# Editing a minibinder against a bacterial MmcQ/YjbR protein

The starting design was a 77-residue helical minibinder that laid its second and third helices against a bacterial MmcQ/YjbR family DNA-binding protein. All structures and binding outcomes here were computed, not measured.

Target: MATLTFETVRKLGLSLPGVTDGTAYGAPALKFDRKILACVPTNKSAEPDCIVVRIDFDHRARLLEQHPETYYITGHYERYPSVLVRLSAITQAGLSELLTQACAAVSAPRASQAVKSRHSKGM

Starting binder: QSRREYERHKRIFKEFFKEYPGEKEKDFLEVKEDFEQIVEEDSERGMQALIRYLKKNKEELIKKNPSFKELYKELGI

Predicted complex (target, then binder):
């Protein structure tokens, strides 16, 4: 099986309308509506060969419950509306679907505030 | 403490970008975008990540865009 890499993530993301290539704090990233959609994690708590993908907290909770072999978080990411994704475990179809859902999440108003505090970001 | 430091950094970045509204250099624009995301999310952790990136890459960023010298001076890094 071909191992998914960030290059795979980039190609799939760029095929989606409105997704652009860029950086987040110096690391490779995909953006949608000028916001970080997905990126290579810069924090040491992340495993190698993972990406961070923006999603809302309710969606994250479902992914963590249903597919803990693929999705995880660490304390650094707990209060951030995102999930860590193991590229060794996610399928290309699953990645494409996740990126599509991430675009919707980035565009949505942040009406529901999960457990995060009013200034705990990068959280 | 960390909230006060975040507010100080945010003020410094805001004033810095007001001085260079037409700047088009790639690294400058990427830092500006990172900062705009930080403000939108009110993200102390994002600010810490941006500061860490700036510290790690100081010489290269200033070489490519000397205007960053003022930013580093104001930040104290």
């Amino acid at each position: 099986m071909a191992t998914l890499t960030f290059e795979t993530v980039r190609k799939l993301g760029l095929s989606l309308p409105g997704v652009t290539d860029g950086t987040a704090y110096g690391a490779p990233a995909l953006k949608f509506d000028r916001k970080i959609l997905a990126c290579v994690p810069t924090n040491k708590s992340a495993e190698p060969d993972c990406i961070v993908v923006r999603i809302d907290f309710d969606h994250r909770a479902r992914l963590l419950e249903q597919h803990p072999e693929t999705y995880y978080i660490t304390g650094h990411y707990e209060r951030y509306p995102s999930v860590l994704v193991r590229l060794s475990a996610i399928t290309q179809a699953g990645l494409s679907e996740l990126l599509t859902q991430a675009c919707a999440a980035v565009s949505a108003p942040r009406a529901s505030q999960a457990v995060k505090s009013r200034h705990s970001k990068g959280m | 403490q960390s909230r006060r430091e975040y507010e100080r950094h945010k003020r410094i970045f805001k004033e810095f970008f007001k001085e260079y509204p037409g700047e088009k250099e790639k690294d400058f624009l990427e830092v500006k975008e990172d900062f705009e995301q930080i403000v939108e999310e009110d993200s102390e952790r994002g600010m810490q990540a941006l500061i860490r990136y700036l510290k790690k890459n100081k010489e290269e960023l200033i070489k490519k865009n000397p205007s960053f010298k003022e930013l580093y001076k104001e930040l104290g890094i």

Helix 2 presented glutamates to the target's Lys31, Arg34, Lys35 and Arg54. Both helices gathered around target Tyr25, and helix 3 also reached target His76. Each mutant was compared with the parent sequence, meaning the best design up to that point. Edits always refer to the binder.

## p.Glu33Phe/p.Glu40Ala/p.Glu44Tyr

Glu33 had formed salt bridges with target Lys31 and Arg34, and Glu40 with target Lys35, while Glu44 hydrogen-bonded to target His119. This mutant was predicted to bind less tightly than the parent sequence and was dropped. Its placement was uncertain, perhaps because charge pairs were lost.

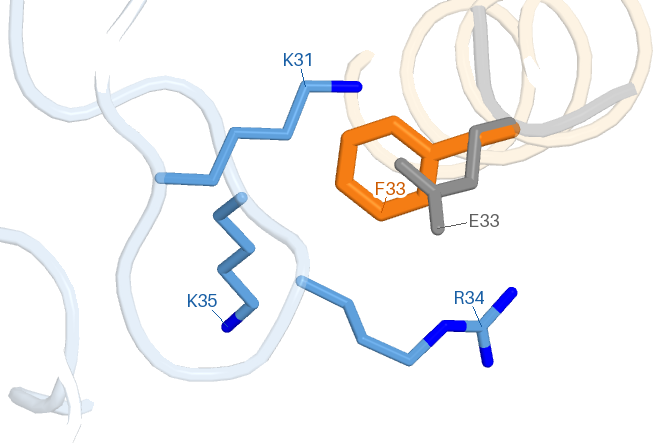
p.Glu33Phe overlaid on the parent's pose near target Lys31, Arg34 and Lys35, with the old side chain gray, the new orange and target residues blue. The close-ups each come from a single predicted structure, whose polar contacts are dashed; the description keeps to bonds found in a majority of the models.

## p.Glu33Ala

Here only Glu33, partner to target Lys31 and Arg34, changed. In simulations, the mutant was predicted to bind less favorably, and it was discarded. No reliable pose emerged, plausibly because alanine cannot pair with either positive charge.

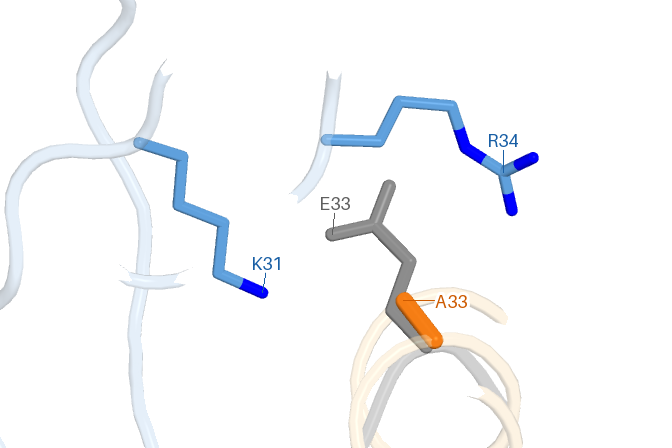
p.Glu33Ala overlaid on the parent's pose beside target Lys31 and Arg34.

## p.Gln48Glu/p.Ala49Asp/p.Leu50Ser

Gln48 had no steady partner, while Ala49 and Leu50 rested against target Tyr25. Introducing these edits gave tighter predicted binding, and all were kept.

The binder shifted, and its Glu33 lost the bridge to target Arg34. Asp49 and Ser50 stayed against target Tyr25, and Asp49 hydrogen-bonded to target His76, which Glu48 grazed. That bond may have helped, but no edit was isolated.

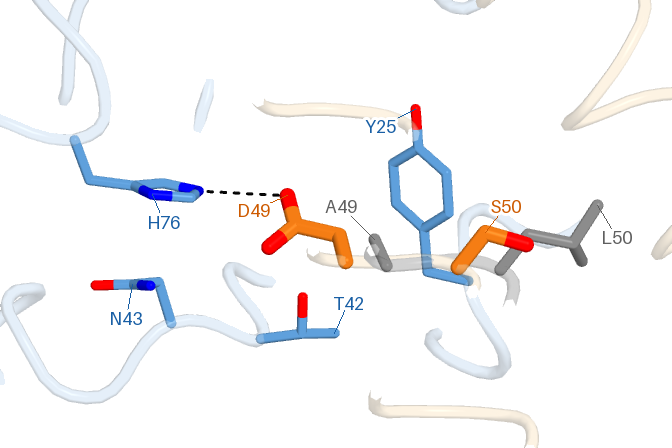
p.Ala49Asp/p.Leu50Ser with target Tyr25, Thr42, Asn43 and His76.

## p.Glu48Arg

Glu48 had only brushed target His76. Relative to the parent sequence, this mutant was expected to bind far worse and was rejected. It lacked a dependable pose; repulsion from the target's positively charged site is one possible reason.

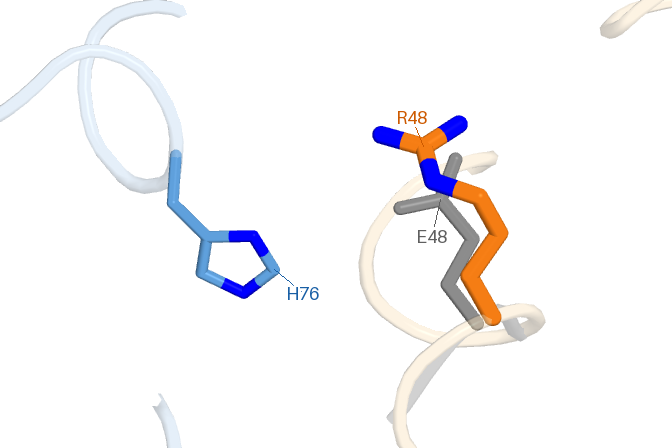
p.Glu48Arg overlaid on the parent's pose near target His76.

## p.Ile38Val/p.Arg45Trp/p.Tyr53Ser

Ile38 had touched target Tyr25, Arg45 target His76, and Tyr53 target Tyr25 and Gly26. Following these edits, predicted binding fell sharply, so the parent stayed. The pose was unresolved. Thinner packing around the target's tyrosine or tryptophan's bulk could have been responsible.

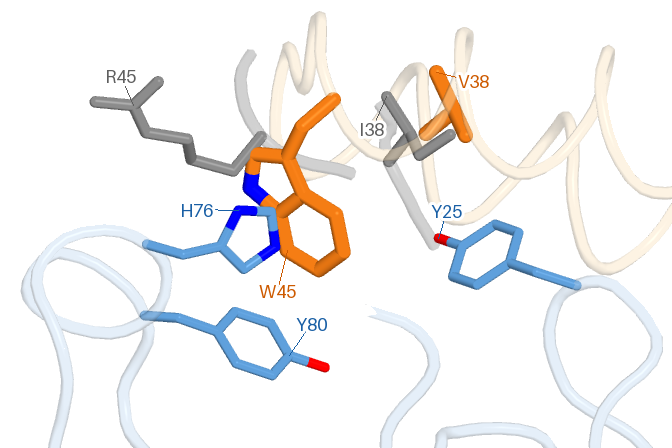
p.Ile38Val/p.Arg45Trp with target Tyr25, His76 and Tyr80.

## p.Glu30Leu/p.Glu33Lys/p.Glu40Leu

Glu30 had hydrogen-bonded to target Thr23, while Glu33 and Glu40 paired with target Lys31 and Lys35. The modelled mutant looked like a much worse binder and was dropped. It could not be placed reliably, perhaps because acids facing the target's lysines became greasy or positive.

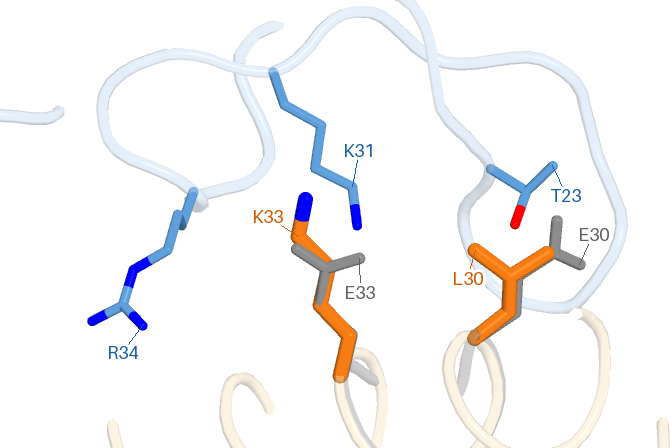
p.Glu30Leu/p.Glu33Lys overlaid on the parent's pose near target Thr23, Lys31 and Arg34.

## p.Glu33Val

Glu33 had lain against target Lys31 in a salt bridge. The valine mutant was predicted to bind far less tightly and was discarded. No clear pose emerged; valine presumably lacked both the reach and the charge.

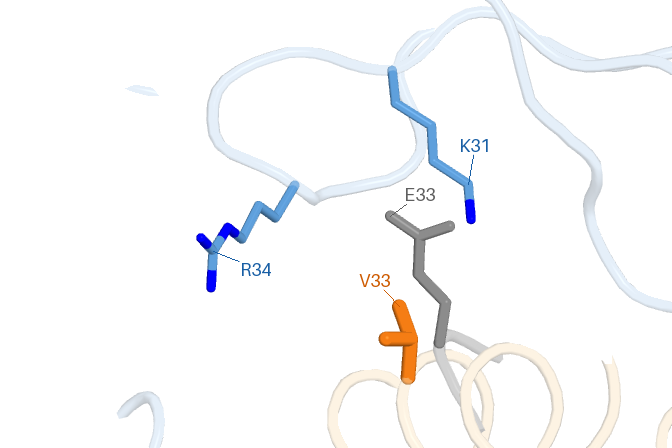
p.Glu33Val with target Lys31 and Arg34.

## p.Arg45Ala

Arg45 had leaned on target His76. In simulations of the complex, the mutant was predicted to bind more favorably, and it became the parent sequence.

Ala45 touched target His76 and Tyr80. The binder shifted, pairing its Glu30 and Asp34, instead of Glu33, with target Lys31. Removing a long, positive side chain near target Arg79 may have eased crowding or repulsion.

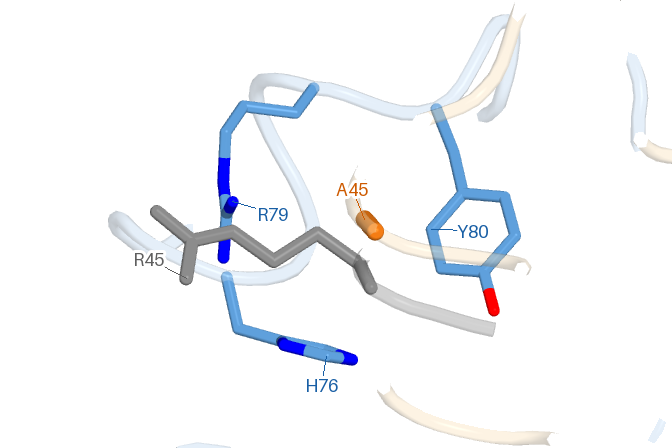
p.Arg45Ala with target His76, Arg79 and Tyr80.

## p.Ala45Asp

Ala45 had nestled against target His76 and Tyr80. Introducing aspartate loosened predicted binding, so alanine stayed. Asp45 kept only the histidine contact, suggesting that a small, uncharged group suited these rings better.

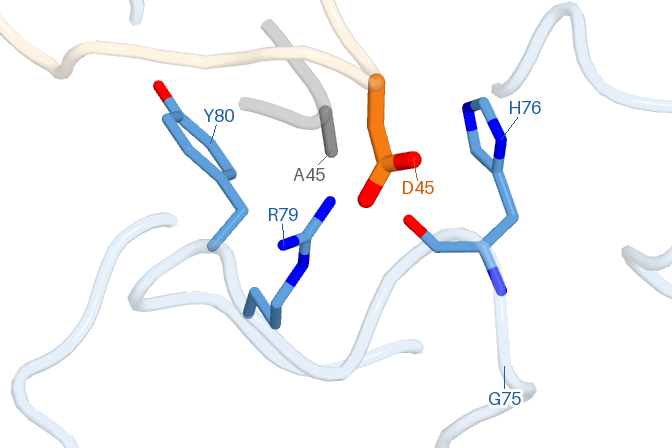
p.Ala45Asp with target Gly75, His76, Arg79 and Tyr80.

## p.Gln37Leu

Gln37 had lain against target Lys35 and Ile36, hydrogen-bonding to the latter's backbone. Relative to the parent sequence, the mutant was expected to bind about equally and was not kept. Leu37 retained the packing without the bond, suggesting that the bond was dispensable.

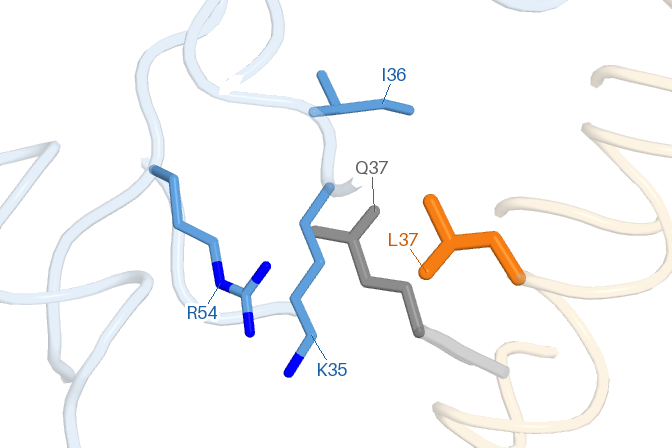
p.Gln37Leu with target Lys35, Ile36 and Arg54.

## p.Gly46Tyr

Gly46 had lightly contacted target Tyr25 and Tyr80. Following the edit, predicted binding was greatly reduced, and glycine stayed. Tyr46 pressed against both rings, but its bulk may have kept helix 3 from seating well.

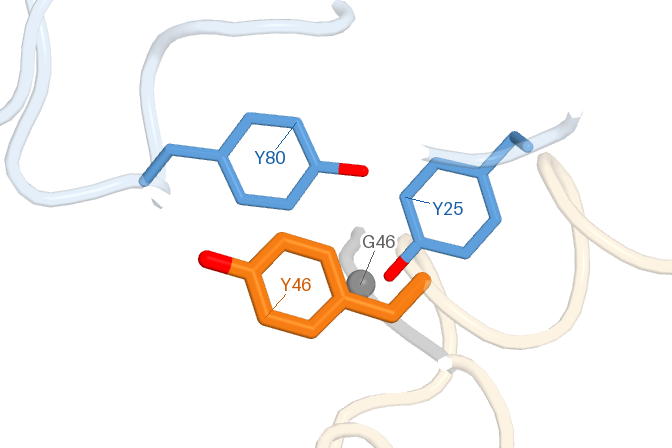
p.Gly46Tyr with target Tyr25 and Tyr80.

## p.Gln37Met/p.Asp42Glu/p.Asp49Ser

Gln37 had contacted target Lys35 and Ile36, and loop residue Asp42 had no steady partner. Asp49 touched target Tyr25 and hydrogen-bonded to target His76 and Tyr80. The modelled mutant looked like a far worse binder and was rejected. Its pose was uncertain; losing Asp49's bonds is a plausible but unisolated cause.

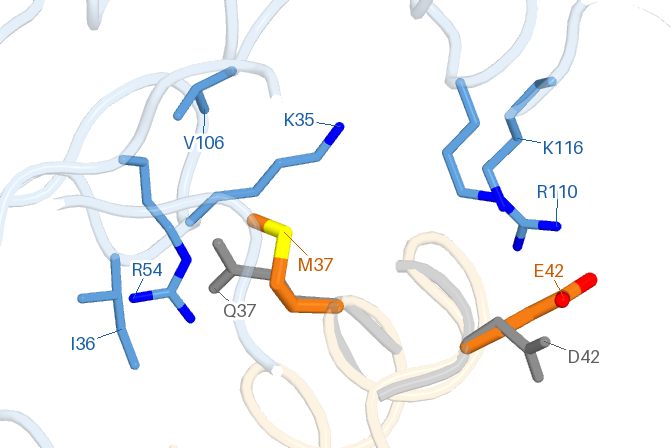
p.Gln37Met/p.Asp42Glu overlaid on the parent's pose, with target residues including Lys35, Ile36 and Arg54.

## p.Glu41Gln

Glu41 had bridged to target Arg54 and touched target Pro81. This mutant was predicted to bind about as tightly as the parent sequence, which stayed. Gln41 only skimmed target Arg54, Tyr80 and Pro81, so the bridge may have contributed little.

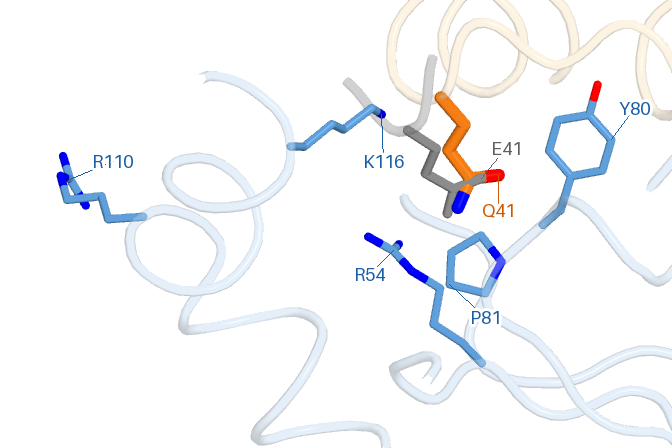
p.Glu41Gln with target residues including Arg54, Tyr80 and Pro81.

## p.Gln37Trp/p.Ala45Met/p.Asp49Met

Gln37 had met target Lys35 and Ile36, while Ala45 and Asp49 both engaged target His76 and Tyr80. Simulations predicted much less favorable binding, and the mutant was dropped. No trustworthy pose emerged, possibly reflecting added bulk and lost hydrogen bonds.

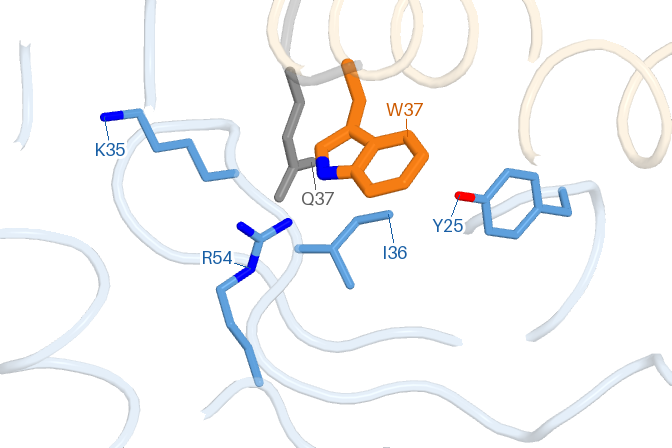
p.Gln37Trp with target Tyr25, Lys35, Ile36 and Arg54.

## p.Ser43Asp

Loop residue Ser43 had grazed target Arg79 and Tyr80. Introducing aspartate tightened predicted binding, and the edit was carried forward. In a shifted pose, Asp43 rested against target Tyr80 and Glu33 regained its bridge to target Lys31. Negative charge near target Arg79 may have helped.

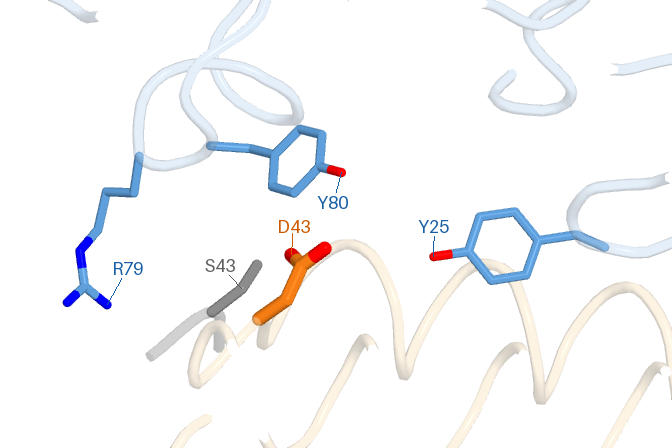
p.Ser43Asp with target Tyr25, Arg79 and Tyr80.

## p.Glu30Gln/p.Glu33Trp/p.Ile38Tyr

Glu30 had hydrogen-bonded to target Thr23, Glu33 bridged target Lys31 and Arg34, and Ile38 brushed target Tyr25. Relative to the parent sequence, this mutant was expected to bind far worse and was discarded.

The binder took a different pose. Gln30 hydrogen-bonded to target Arg54, Tyr38 met target Arg34, and Trp33 hydrogen-bonded to target Tyr25 amid a patch including target Ile36 and Tyr80. These contacts apparently could not replace the original arrangement.

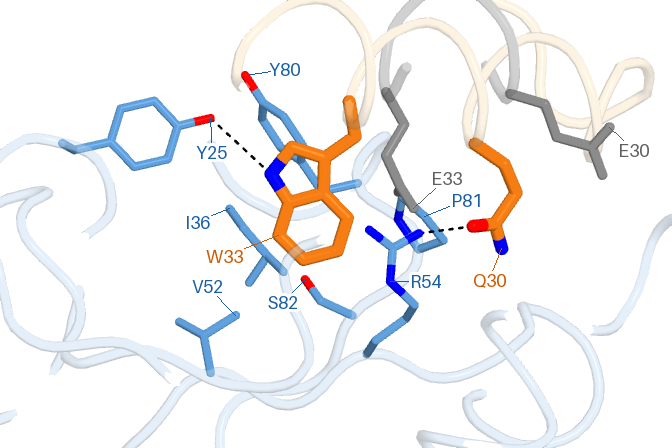
p.Glu30Gln/p.Glu33Trp near target Tyr25, Ile36, Arg54 and Tyr80, with the old binder overlaid on the new pose.

## p.Asp27Glu/p.Asp43Ser/p.Ser50Leu

Asp27, in helix 2, had no steady partner; Asp43 touched target Tyr80, and Ser50 target Tyr25. The modelled mutant looked neither better nor worse, so the parent stayed.

Glu27 remained unpaired, Ser43 grazed target Tyr80, and Leu50 lay against target Tyr25. The backbones of Ala45 and Gly46 gained hydrogen bonds to target Tyr80, perhaps offsetting Glu44's lost bridge to target Arg79.

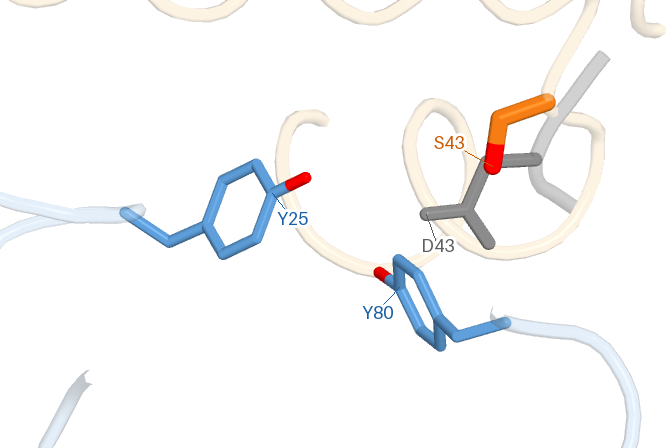
p.Asp43Ser with target Tyr25 and Tyr80.

## p.Asp27Glu/p.Asp43Ser/p.Arg52Asp

Again Asp27 had been unpaired and Asp43 against target Tyr80, while Arg52, in helix 3, skimmed target Thr42. Following these edits, predicted binding was enhanced, and all were kept.

The new side chains made faint contact at most, but target Tyr80 gained hydrogen bonds with binder Asp49 and the Ala45 and Gly46 backbones. Comparison with the previous mutant suggests that reversing the charge at 52 helped, although it was never tested alone and its own contacts offer no explanation.

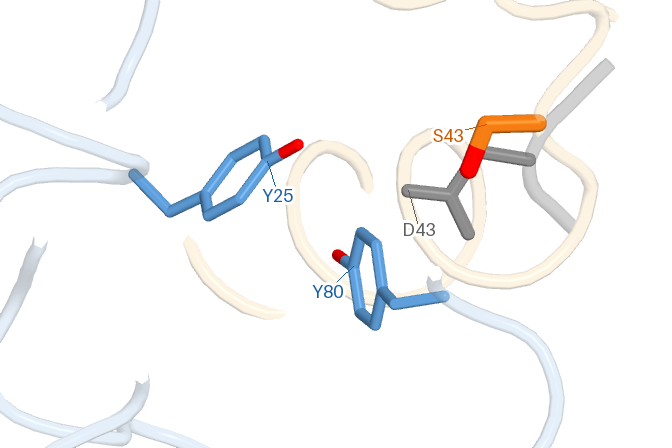
p.Asp43Ser beside target Tyr25 and Tyr80.

## p.Glu33Arg/p.Glu40Asp/p.Ser50Ala

Glu33 had bridged target Lys31 and Arg34, Glu40 paired with target Lys35, and Ser50 touched target Tyr25. Introducing these edits loosened predicted binding, and none was kept. Arg33 found no steady partner, Asp40 scarcely reached the lysine, and Ala50 stayed against the tyrosine. Lost salt bridges, including Glu36's to target Arg34, were the likely cost.

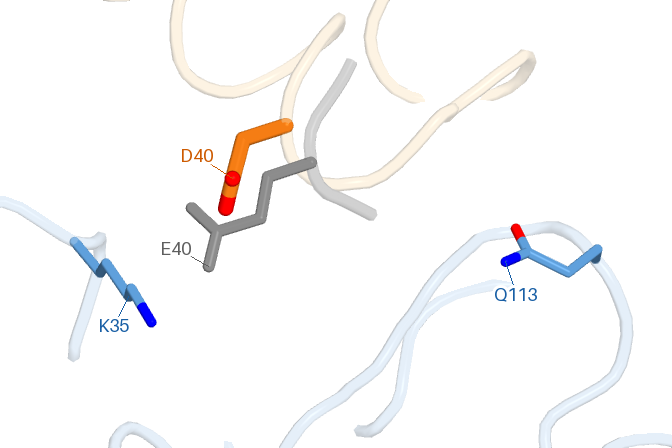
p.Glu40Asp with target Lys35 and Gln113.

## What this target wants

The best design carried p.Asp27Glu/p.Arg45Ala/p.Gln48Glu/p.Ala49Asp/p.Leu50Ser/p.Arg52Asp. It had a confidently modelled interface and was predicted to bind far better than the start.

Final binder: QSRREYERHKRIFKEFFKEYPGEKEKEFLEVKEDFEQIVEEDSEAGMEDSIDYLKKNKEELIKKNPSFKELYKELGI

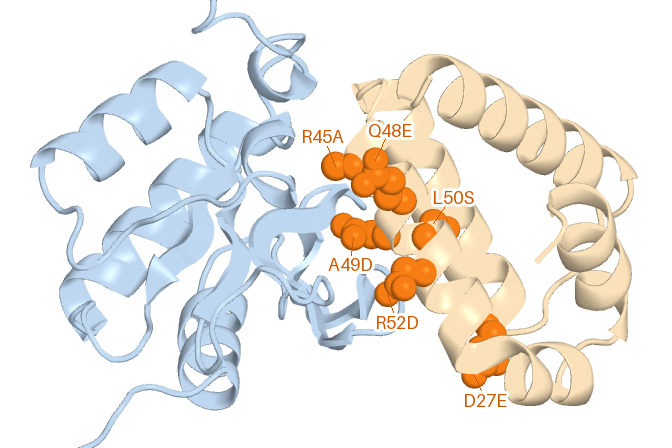
The final complex, with the target pale blue, the binder pale orange and side chains differing from the start as orange spheres.

The predictions favored an acidic helix 2 facing the target's Lys31, Arg34 and Lys35. Glutamate at binder position 33 had the clearest support, since alanine or valine alone weakened predicted binding. Binder Glu36 and Glu40 also formed salt bridges, while position 37 tolerated leucine and 41 glutamine.

On helix 3, they favored small, uncharged residues beside target Tyr80: alanine at 45 and glycine at 46. Acids suited the neighboring positions, with Glu48 finally bridging to target Arg79 and Asp49 hydrogen-bonding to target His76 and Tyr80. Binder Asp34, Asp49, Ser50 and Tyr53 surrounded target Tyr25, though their individual contributions were not isolated.

The predictions argued against removing the acid at binder position 33, placing arginine at 48, putting either charge at 45, or filling 46 with a bulky ring, even when that ring added contacts.